# Engineering an antibody Fv against an eL8/eL30/eS12/Gadd45 domain protein

The target is a bacterial ribosomal protein eL8/eL30/eS12/Gadd45 domain-containing protein.

Target sequence (residues named without a prefix): MYGKEIHTVNLDIKTETLVGFALKAGQVVRGFDAVRHAAERNSLSLILIKEEISENSEQKLKRTLKNMNIPICKIKKNRDWKLTWGIETHKILGILKGNLGSSIVKNINAGV

Starting Fv (heavy chain H: and light chain L:, each numbered sequentially): VH: EVQLVESGGGLVQPGGSLRLSCAASEFISDDDLMSWVRQAPGKGLEWVSVIYQSTIIKYADSVKGRFTISRDSSKNTLYLQMNSLRAEDTAVYYCARRDLSGEFHYWGQGTLVTVSS VL: DIQMTQPPSPLFASVGDRVTITCRASQSVGIFLAWYQQKPGKAPKLLIYKTSNLQSGVPSRFSGSGSETEFTLTISSLQPDDFATYYCQQLFDLRATFGQGTKVEIK

Folding the sequences together gives this model.
């Protein structure tokens, strides 16, 4: 089943911290092309997108990933990616598979 | 209230080994980030090692290959196995806990390790 | 590793002074910065977490500000109990490095 609806979430402090750890460890890819490449290699645990991403970019992502079973979360606009993670311009992140990626997905799925 | 108590420090010769323990008064979740931090006499704090969820482990370059962090959830205890000890490893070793969900930091009282001939 | 730099010690001050201690990171650590107070023979005590959040039980004269690479701990009116050494620590990386410390001494 290809992704139909992308849920908007507000990350808790623990998840923000874990994403930071993954970034520092080189376990996050940034931008549409890098995310597409990692998705095609089945190396992603999760995709994060900014709530303010353009409708065109969101639809392009959905089309590109329609046959892939990769979770996508839209992060509320009140989360400043530059201030939180030092990410200046990118609106799409891919969290690579691994121990940190699994912890991030687990914490988001707990919904707390 | 979380209390952390370090033990296992002492006097050891260069090249020797020690195992430090850190006992917690309350359950330590796999979601807690547990660390060792040391402070040489008259010097600043130095991060040594961290463990998160048994499998995510990092070491300071100065101890990598010689020290091993581990935890035993059933005993609420964190360990630091220190091998091939050197004079520069002389320090008070603190156990520290970070509850990532609660944003609190807990420190033990420290245990002194002296590496001297 | 992310290097954390604090001003040279000691910093001399009198009771009642406004004291400002800076901390610089070699790369962005976002908001993931903590401040500790340490007195001789004691374990460090957390003062501020996530740059500006006051830990429970810490007097309101302590405050923190900054982001990314530049951070400040401020004591609005120094008290006798505040003569101590202060450390910043970045918590952005699992390799959570400290600044070298800034000792606040009586003038």
């Amino acid at each position: 089943m290809y992704g139909k609806e992308i849920h908007t979430v507000n990350l808790d402090i623990k998840t923000e911290t874990l994403v930071g750890f993954a970034l520092k460890a080189g376990q996050v890819v940034r931008g549409f092309d890098a995310v597409r490449h990692a998705a095609e290699r089945n190396s992603l645990s999760l995709i994060l997108i900014k709530e303010e991403i353009s409708e065109n970019s969101e639809q392009k992502l959905k089309r590109t990933l329609k046959n892939m079973n990769i979770p996508i979360c839209k992060i509320k606009k009140n989360r400043d990616w530059k201030l939180t993670w030092g990410i200046e311009t990118h609106k799409i992140l891919g969290i690579l598979k691994g121990n940190l990626g699994s912890s991030i997905v687990k914490n988001i799925n707990a919904g707390v | 209230e979380v209390q952390l108590v370090e033990s296992g420090g002492g006097l050891v010769q260069p090249g020797g080994s020690l195992r430090l323990s850190c006992a917690a008064s309350e359950f330590i979740s796999d979601d807690d980030l547990m660390s060792w931090v040391r402070q040489a006499p008259g010097k600043g704090l130095e991060w040594v090692s961290v463990i998160y969820q048994s499998t995510i482990i990092k070491y300071a370059d100065s101890v990598k290959g010689r020290f091993t962090i581990s935890r035993d959830s059933s005993k609420n205890t964190l360990y630091l196995q220190m091998n091939s000890l050197r004079a520069e490893d002389t320090a008070v070793y603190y156990c520290a806990r970070r509850d990532l969900s609660g944003e609190f930091h807990y420190w033990g009282q420290g245990t002194l390790v002296t590496v001297s001939s | 590793d992310i290097q954390m730099t604090q001003p040279p010690s000691p910093l001399f001050a009198s009771v009642g002074d406004r004291v400002t201690i800076t901390c610089r990171a070699s790369q962005s650590v976002g908001i993931f910065l903590a401040w500790y107070q340490q007195k001789p023979g004691k374990a460090p005590k957390l003062l501020i977490y996530k740059t500006s959040n006051l830990q429970s039980g810490v007097p309101s004269r302590f405050s923190g500000s900054g982001s990314e690479t530049e951070f400040t701990l401020t004591i609005s009116s120094l008290q006798p109990d505040d003569f101590a050494t202060y450390y910043c620590q970045q918590l952005f990386d699992l390799r959570a490095t400290f600044g070298q410390g800034t000792k606040v001494e009586i003038k």

All structures and outcomes here are computed, not measured, and reflect how each predicted complex is rated at its interface.

## The CDR-H2 loop

The first variant, H:S54E/H:H105R, ranks far worse than the starting design, which remains the template, the best design so far. Neither original residue makes a steady target contact, yet the variant cannot be placed reliably on the target. The new charges may be responsible, but the contacts do not explain the result.

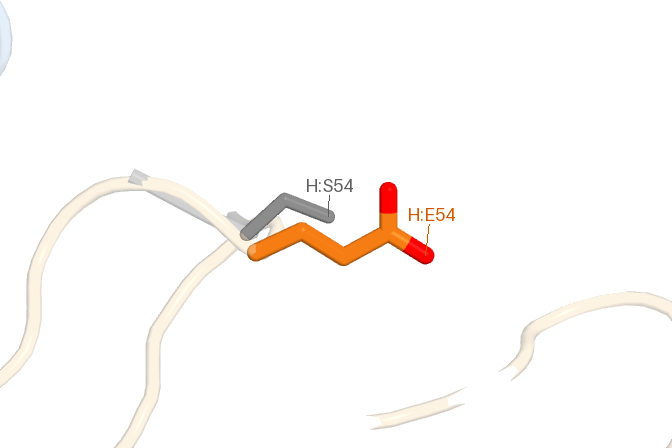
H:S54E is laid onto the template's pose, with the old side chain gray and the new one orange; target residues, blue in close-ups, are too distant to appear here. Only one of the repeated predictions is pictured each time, with dashes for its possible hydrogen bonds; the text goes by what most predictions agree on, which may be fewer bonds.

With H:Y52F, computed binding is about the same, and the template stays. Either ring rests against target L18, so the tyrosine hydroxyl appears dispensable. A salt bridge also forms between L:K50 and target E16, without evident benefit.

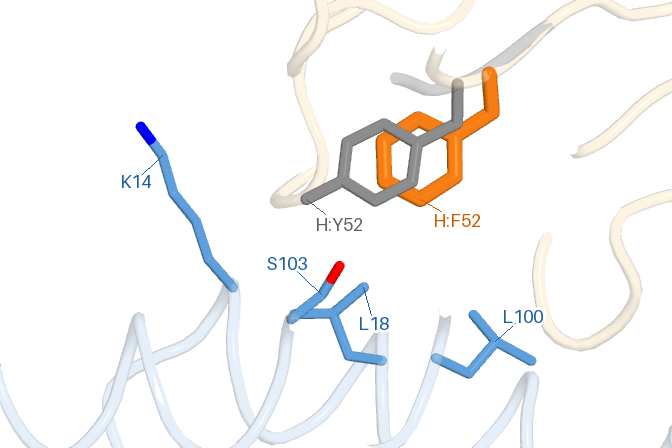
H:Y52F is shown with target K14, L18, L100 and S103.

H:T55Q ranks about level with the template and is not kept. Glutamine is longer than threonine but still polar, and it preserves the hydrogen bond to target N99. The bridge from L:K50 to E16 appears again.

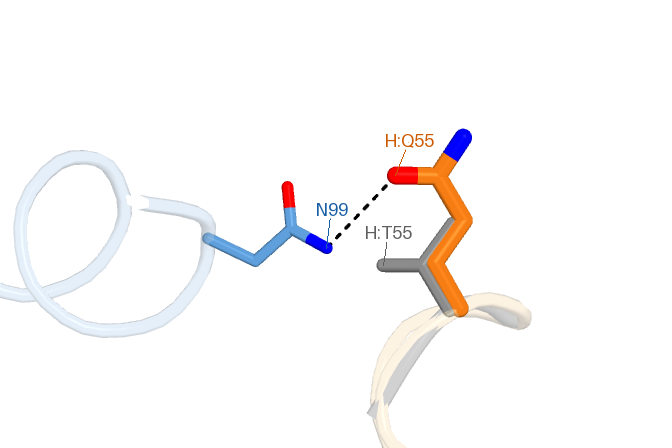
H:T55Q is shown beside target N99.

## Hydrophobic contacts around target F21

H:L33R/L:S28D is predicted to bind far worse. In the template, H:L33 of CDR-H1 lies against target F21, while L:S28 of CDR-L1 only grazes G86. The variant has no dependable pose. A charged arginine plausibly suits this hydrophobic contact poorly, although the aspartate may also contribute.

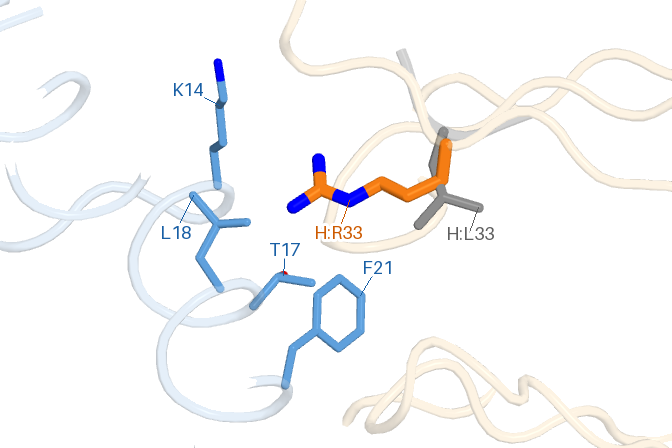
H:L33R is laid onto the template's pose near target K14, T17, L18 and F21.

With H:I56G/L:F32Y/L:F92L, the modelled interface deteriorates sharply. All three original side chains pack against the target: H:I56 against N99 and L100, L:F32 against E16, T17 and T84, and L:F92 against G20, K24 and W85. Glycine removes a side chain, tyrosine adds a hydroxyl, and leucine gives up a broad ring. Any of these could explain why no clear binding mode emerges.

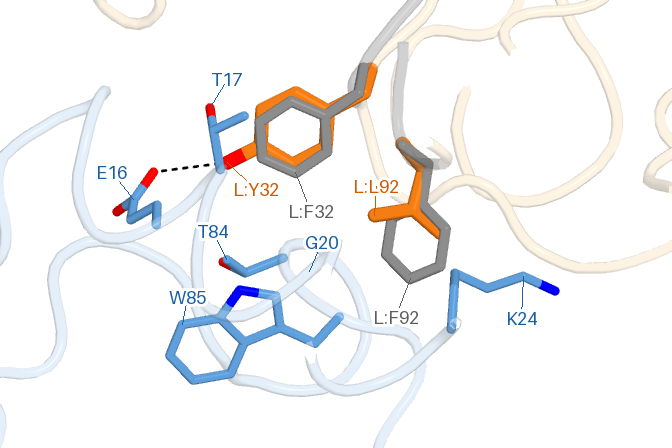
L:F92L and L:F32Y are shown with target E16, T17, G20, K24, T84 and W85.

L:L94M, in CDR-L3, leaves predicted binding essentially unchanged and is set aside. Methionine covers target F21 as leucine does, suggesting that either hydrophobic side chain will serve. Once more, L:K50 pairs with E16 to no clear advantage.

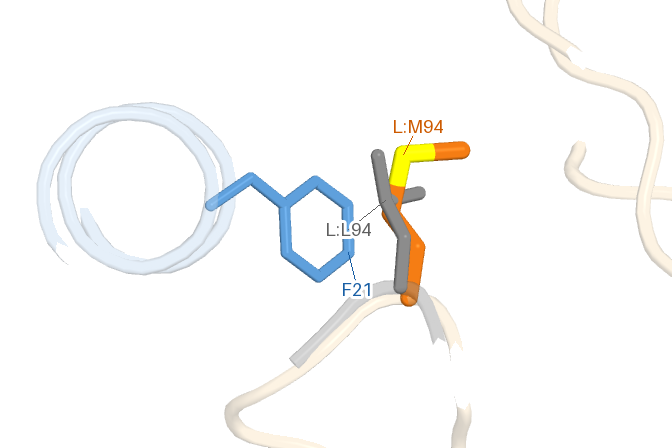
L:L94M is shown beside target F21.

## The region facing target K14

H:S101Q/L:L91M comes out far behind in the prediction. H:S101 of CDR-H3 only brushes target K14, and L:L91 of CDR-L3 has similarly slight contact with F21. The variant's placement is uncertain, so its contacts cannot be compared. Perhaps these positions leave little room for longer side chains.

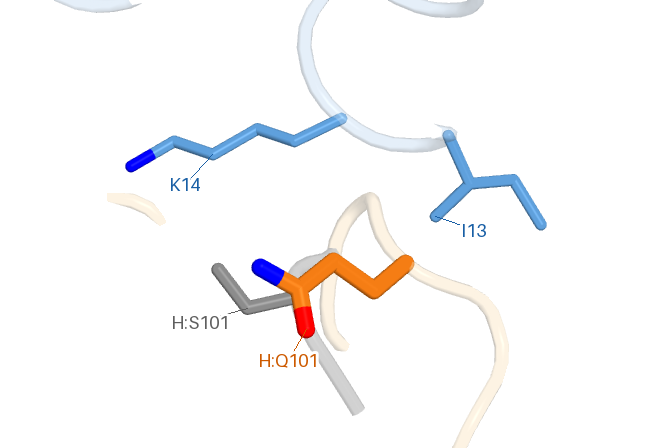
H:S101Q is shown with target I13 and K14.

Computed binding goes down steeply with the single substitution H:D31N. The CDR-H1 aspartate lies against target K14 and forms a salt bridge with it, whereas the variant yields no reliable complex. Asparagine has nearly the same shape but is neutral, which points to the negative charge as the important feature.

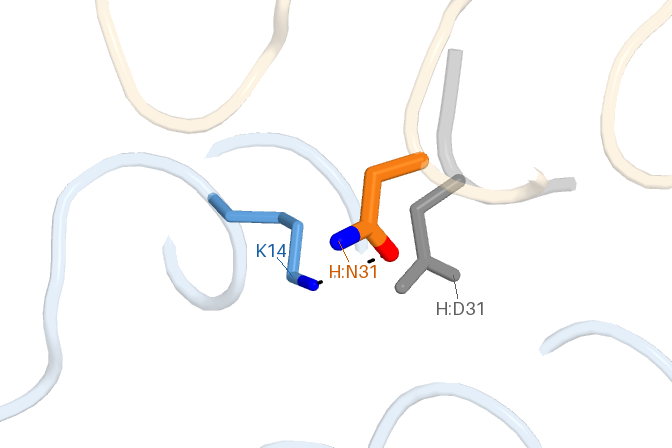
H:D31N is shown beside target K14.

H:I56L/H:L100N ranks far worse. In the template, H:L100 of CDR-H3 nestles against target K14, T17 and L18, and H:I56 meets target N99 and L100. No convincing pose remains after the change. Polar asparagine is probably a poor partner for L18 and the hydrocarbon stem of K14, but the altered branching at H:56 could matter too.

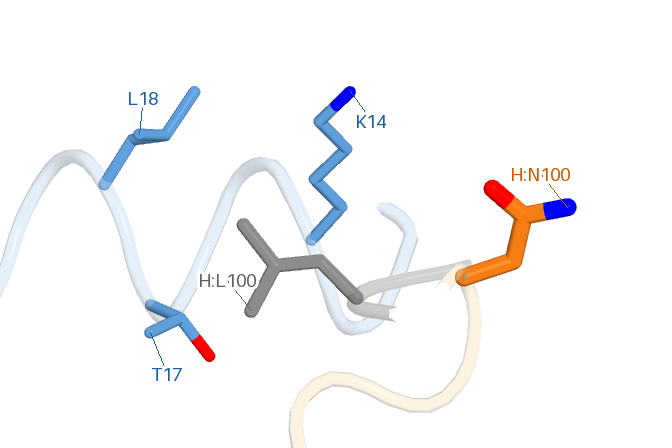
H:L100N is shown with target K14, T17 and L18.

## The light-chain loops and their heavy-chain partners

With L:I31Y/L:Q55K, the modelled interface improves, and this variant becomes the template. L:I31 of CDR-L1 packs against target L83 and shares a backbone hydrogen bond with it. Tyrosine keeps that bond, lays its ring against I13 and T84, and adds a hydrogen bond to E16. Nearby, L:F32 gains contact with I13, and L:E68 with L83. Position L:55 has no steady contact before or after, so tyrosine is the likelier contributor, though it is not tested alone.

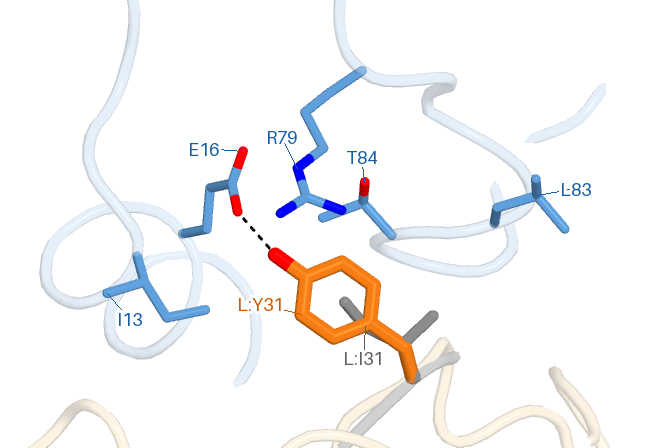
L:I31Y is shown with target I13, E16, R79, L83 and T84.

H:L33I/L:G30R is predicted to bind worse than the new template. The Fv adopts a different pose, in which H:I33 lacks the contact that leucine makes with target F21. L:G30 lightly touches L83 and T84, whereas the arginine skims E40 instead. Either the bulk of arginine or the branching of isoleucine might drive the shift.

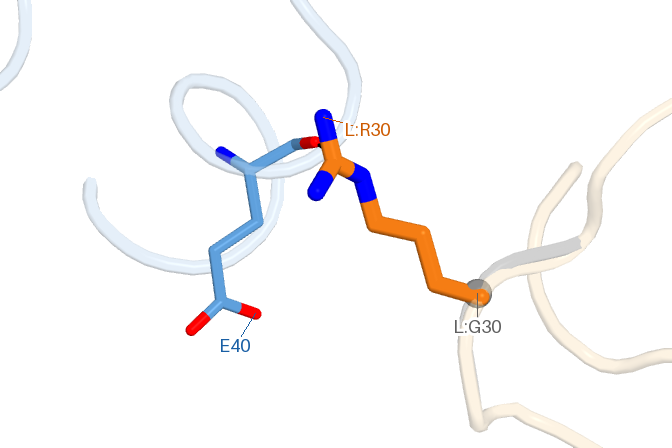
L:G30R is shown near target E40, with the template laid onto the new pose.

For H:L100N/L:L91F/L:L94R, computed binding drops greatly. In this template, H:L100 contacts target K14, T17, L18 and F21, with a backbone hydrogen bond to T17. L:L94 also rests on F21, and L:L91 grazes T17 and F21. Exchanging three leucines for polar, bulkier and charged residues probably disrupts this hydrophobic cluster, and the prediction settles on no trustworthy arrangement.

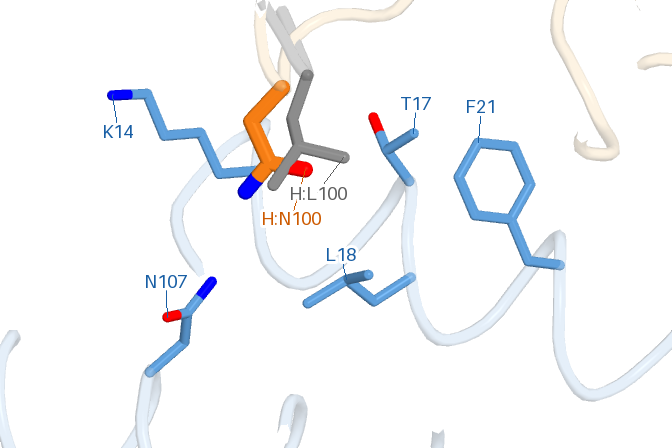
H:L100N is laid onto the template's pose among target K14, T17, L18, F21 and N107.

## The heavy-chain edge near target N99 and S103

H:Q53E comes out ahead in the prediction and is carried forward as the template. Glutamate retains the hydrogen bond to target S103. Its charge may suit nearby K106, although no salt bridge between them is seen. Elsewhere, H:D31 regains its packing and salt bridge with K14, while H:T55 loses its bond to N99, and L:Y31 and L:F32 lose contact with I13.

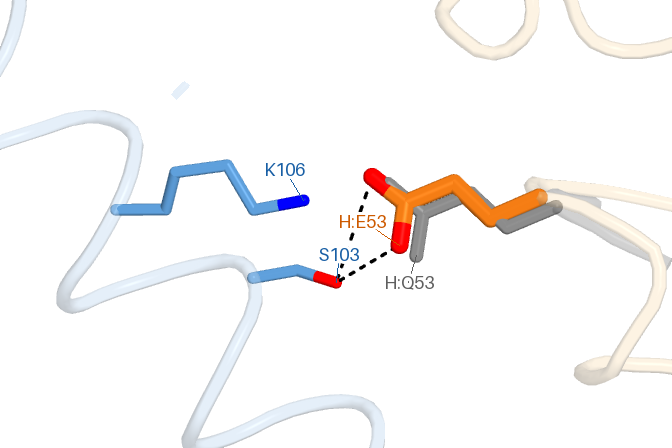
H:Q53E is shown with target S103 and K106.

H:Y52F/H:G102T/H:E103Q ranks better and replaces the template. H:F52 still rests on target L18, and H:102 makes no steady contact as either residue. H:Q103, unlike the glutamate before it, packs against I13 and hydrogen-bonds to T17. In addition, H:D30 gains a backbone hydrogen bond to K14 and a salt bridge with K106, and L:Y31 returns to I13, while H:D31 loses its packing on K14. Since H:Y52F alone is neutral in the starting design, the two CDR-H3 substitutions are the likelier source of the gain, but neither is isolated.

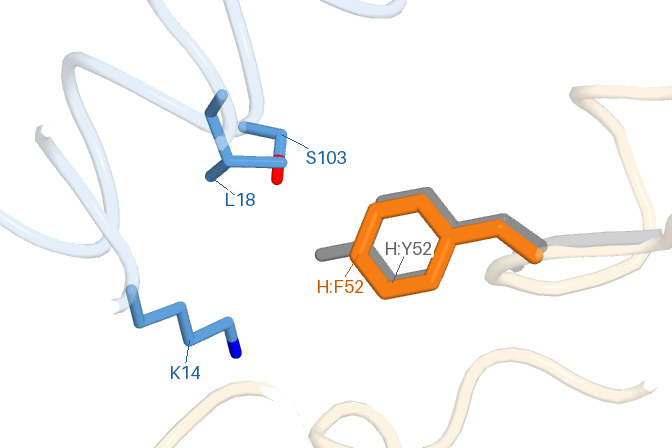
H:Y52F is shown with target K14, L18 and S103.

With H:I56L/L:G30A, the modelled interface deteriorates greatly, and the template stands. The local contacts do not explain this: leucine still meets target N99 and L100, and alanine packs against T84, which glycine only brushes. Farther away, H:D30 loses its bonds to K14 and K106, and L:Q27 leaves K24. These losses may outweigh the restored contacts of H:D31 with K14 and H:T55 with N99.

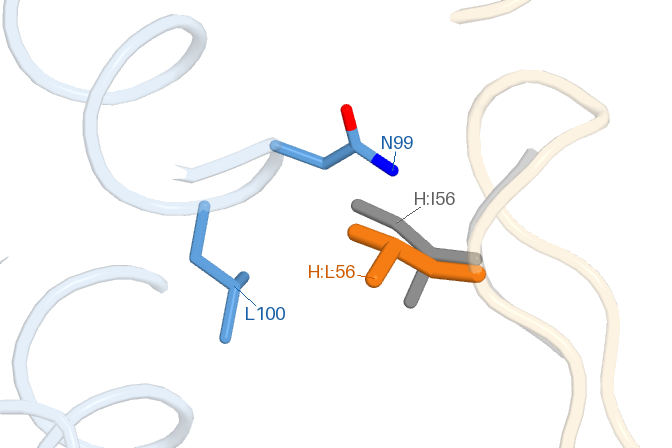
H:I56L is shown with target N99 and L100.

## The interface as a whole

The best design carries H:Y52F/H:Q53E/H:G102T/H:E103Q/L:I31Y/L:Q55K. It is predicted to bind far better than the starting Fv, and its interface is modelled with confidence.

Final Fv: VH: EVQLVESGGGLVQPGGSLRLSCAASEFISDDDLMSWVRQAPGKGLEWVSVIFESTIIKYADSVKGRFTISRDSSKNTLYLQMNSLRAEDTAVYYCARRDLSTQFHYWGQGTLVTVSS VL: DIQMTQPPSPLFASVGDRVTITCRASQSVGYFLAWYQQKPGKAPKLLIYKTSNLKSGVPSRFSGSGSETEFTLTISSLQPDDFATYYCQQLFDLRATFGQGTKVEIK

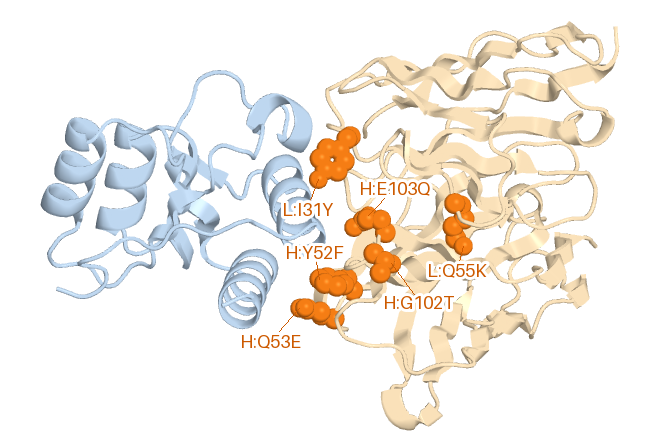
The final complex shows the target in pale blue and the Fv in pale orange, with side chains that differ from the start as orange spheres.

The predictions favor hydrophobic cover along the target helix that runs from I13 to K24. This means an aromatic ring at H:52 for L18, leucine at H:33 and leucine or methionine at L:94 for F21, and leucine at H:100 beside K14. The rings of L:Y31, L:F32 and L:F92 span this helix and the segment from L83 to W85, while H:I56 covers target N99 and L100.

Around this core, they favor acidic residues facing the target's lysines: H:D31 with K14, H:D30 with K106, L:D93 with K24 and L:E68 with K82. Hydrogen bonds from H:E53 to S103, H:Q103 to T17 and L:Y31 to E16 complete the pattern.

The clearest change to avoid is neutralizing H:D31. Evidence from combined substitutions also argues against polar or charged replacements for the leucines around F21, against replacing H:I56, and against enlarging L:G30 or L:L91.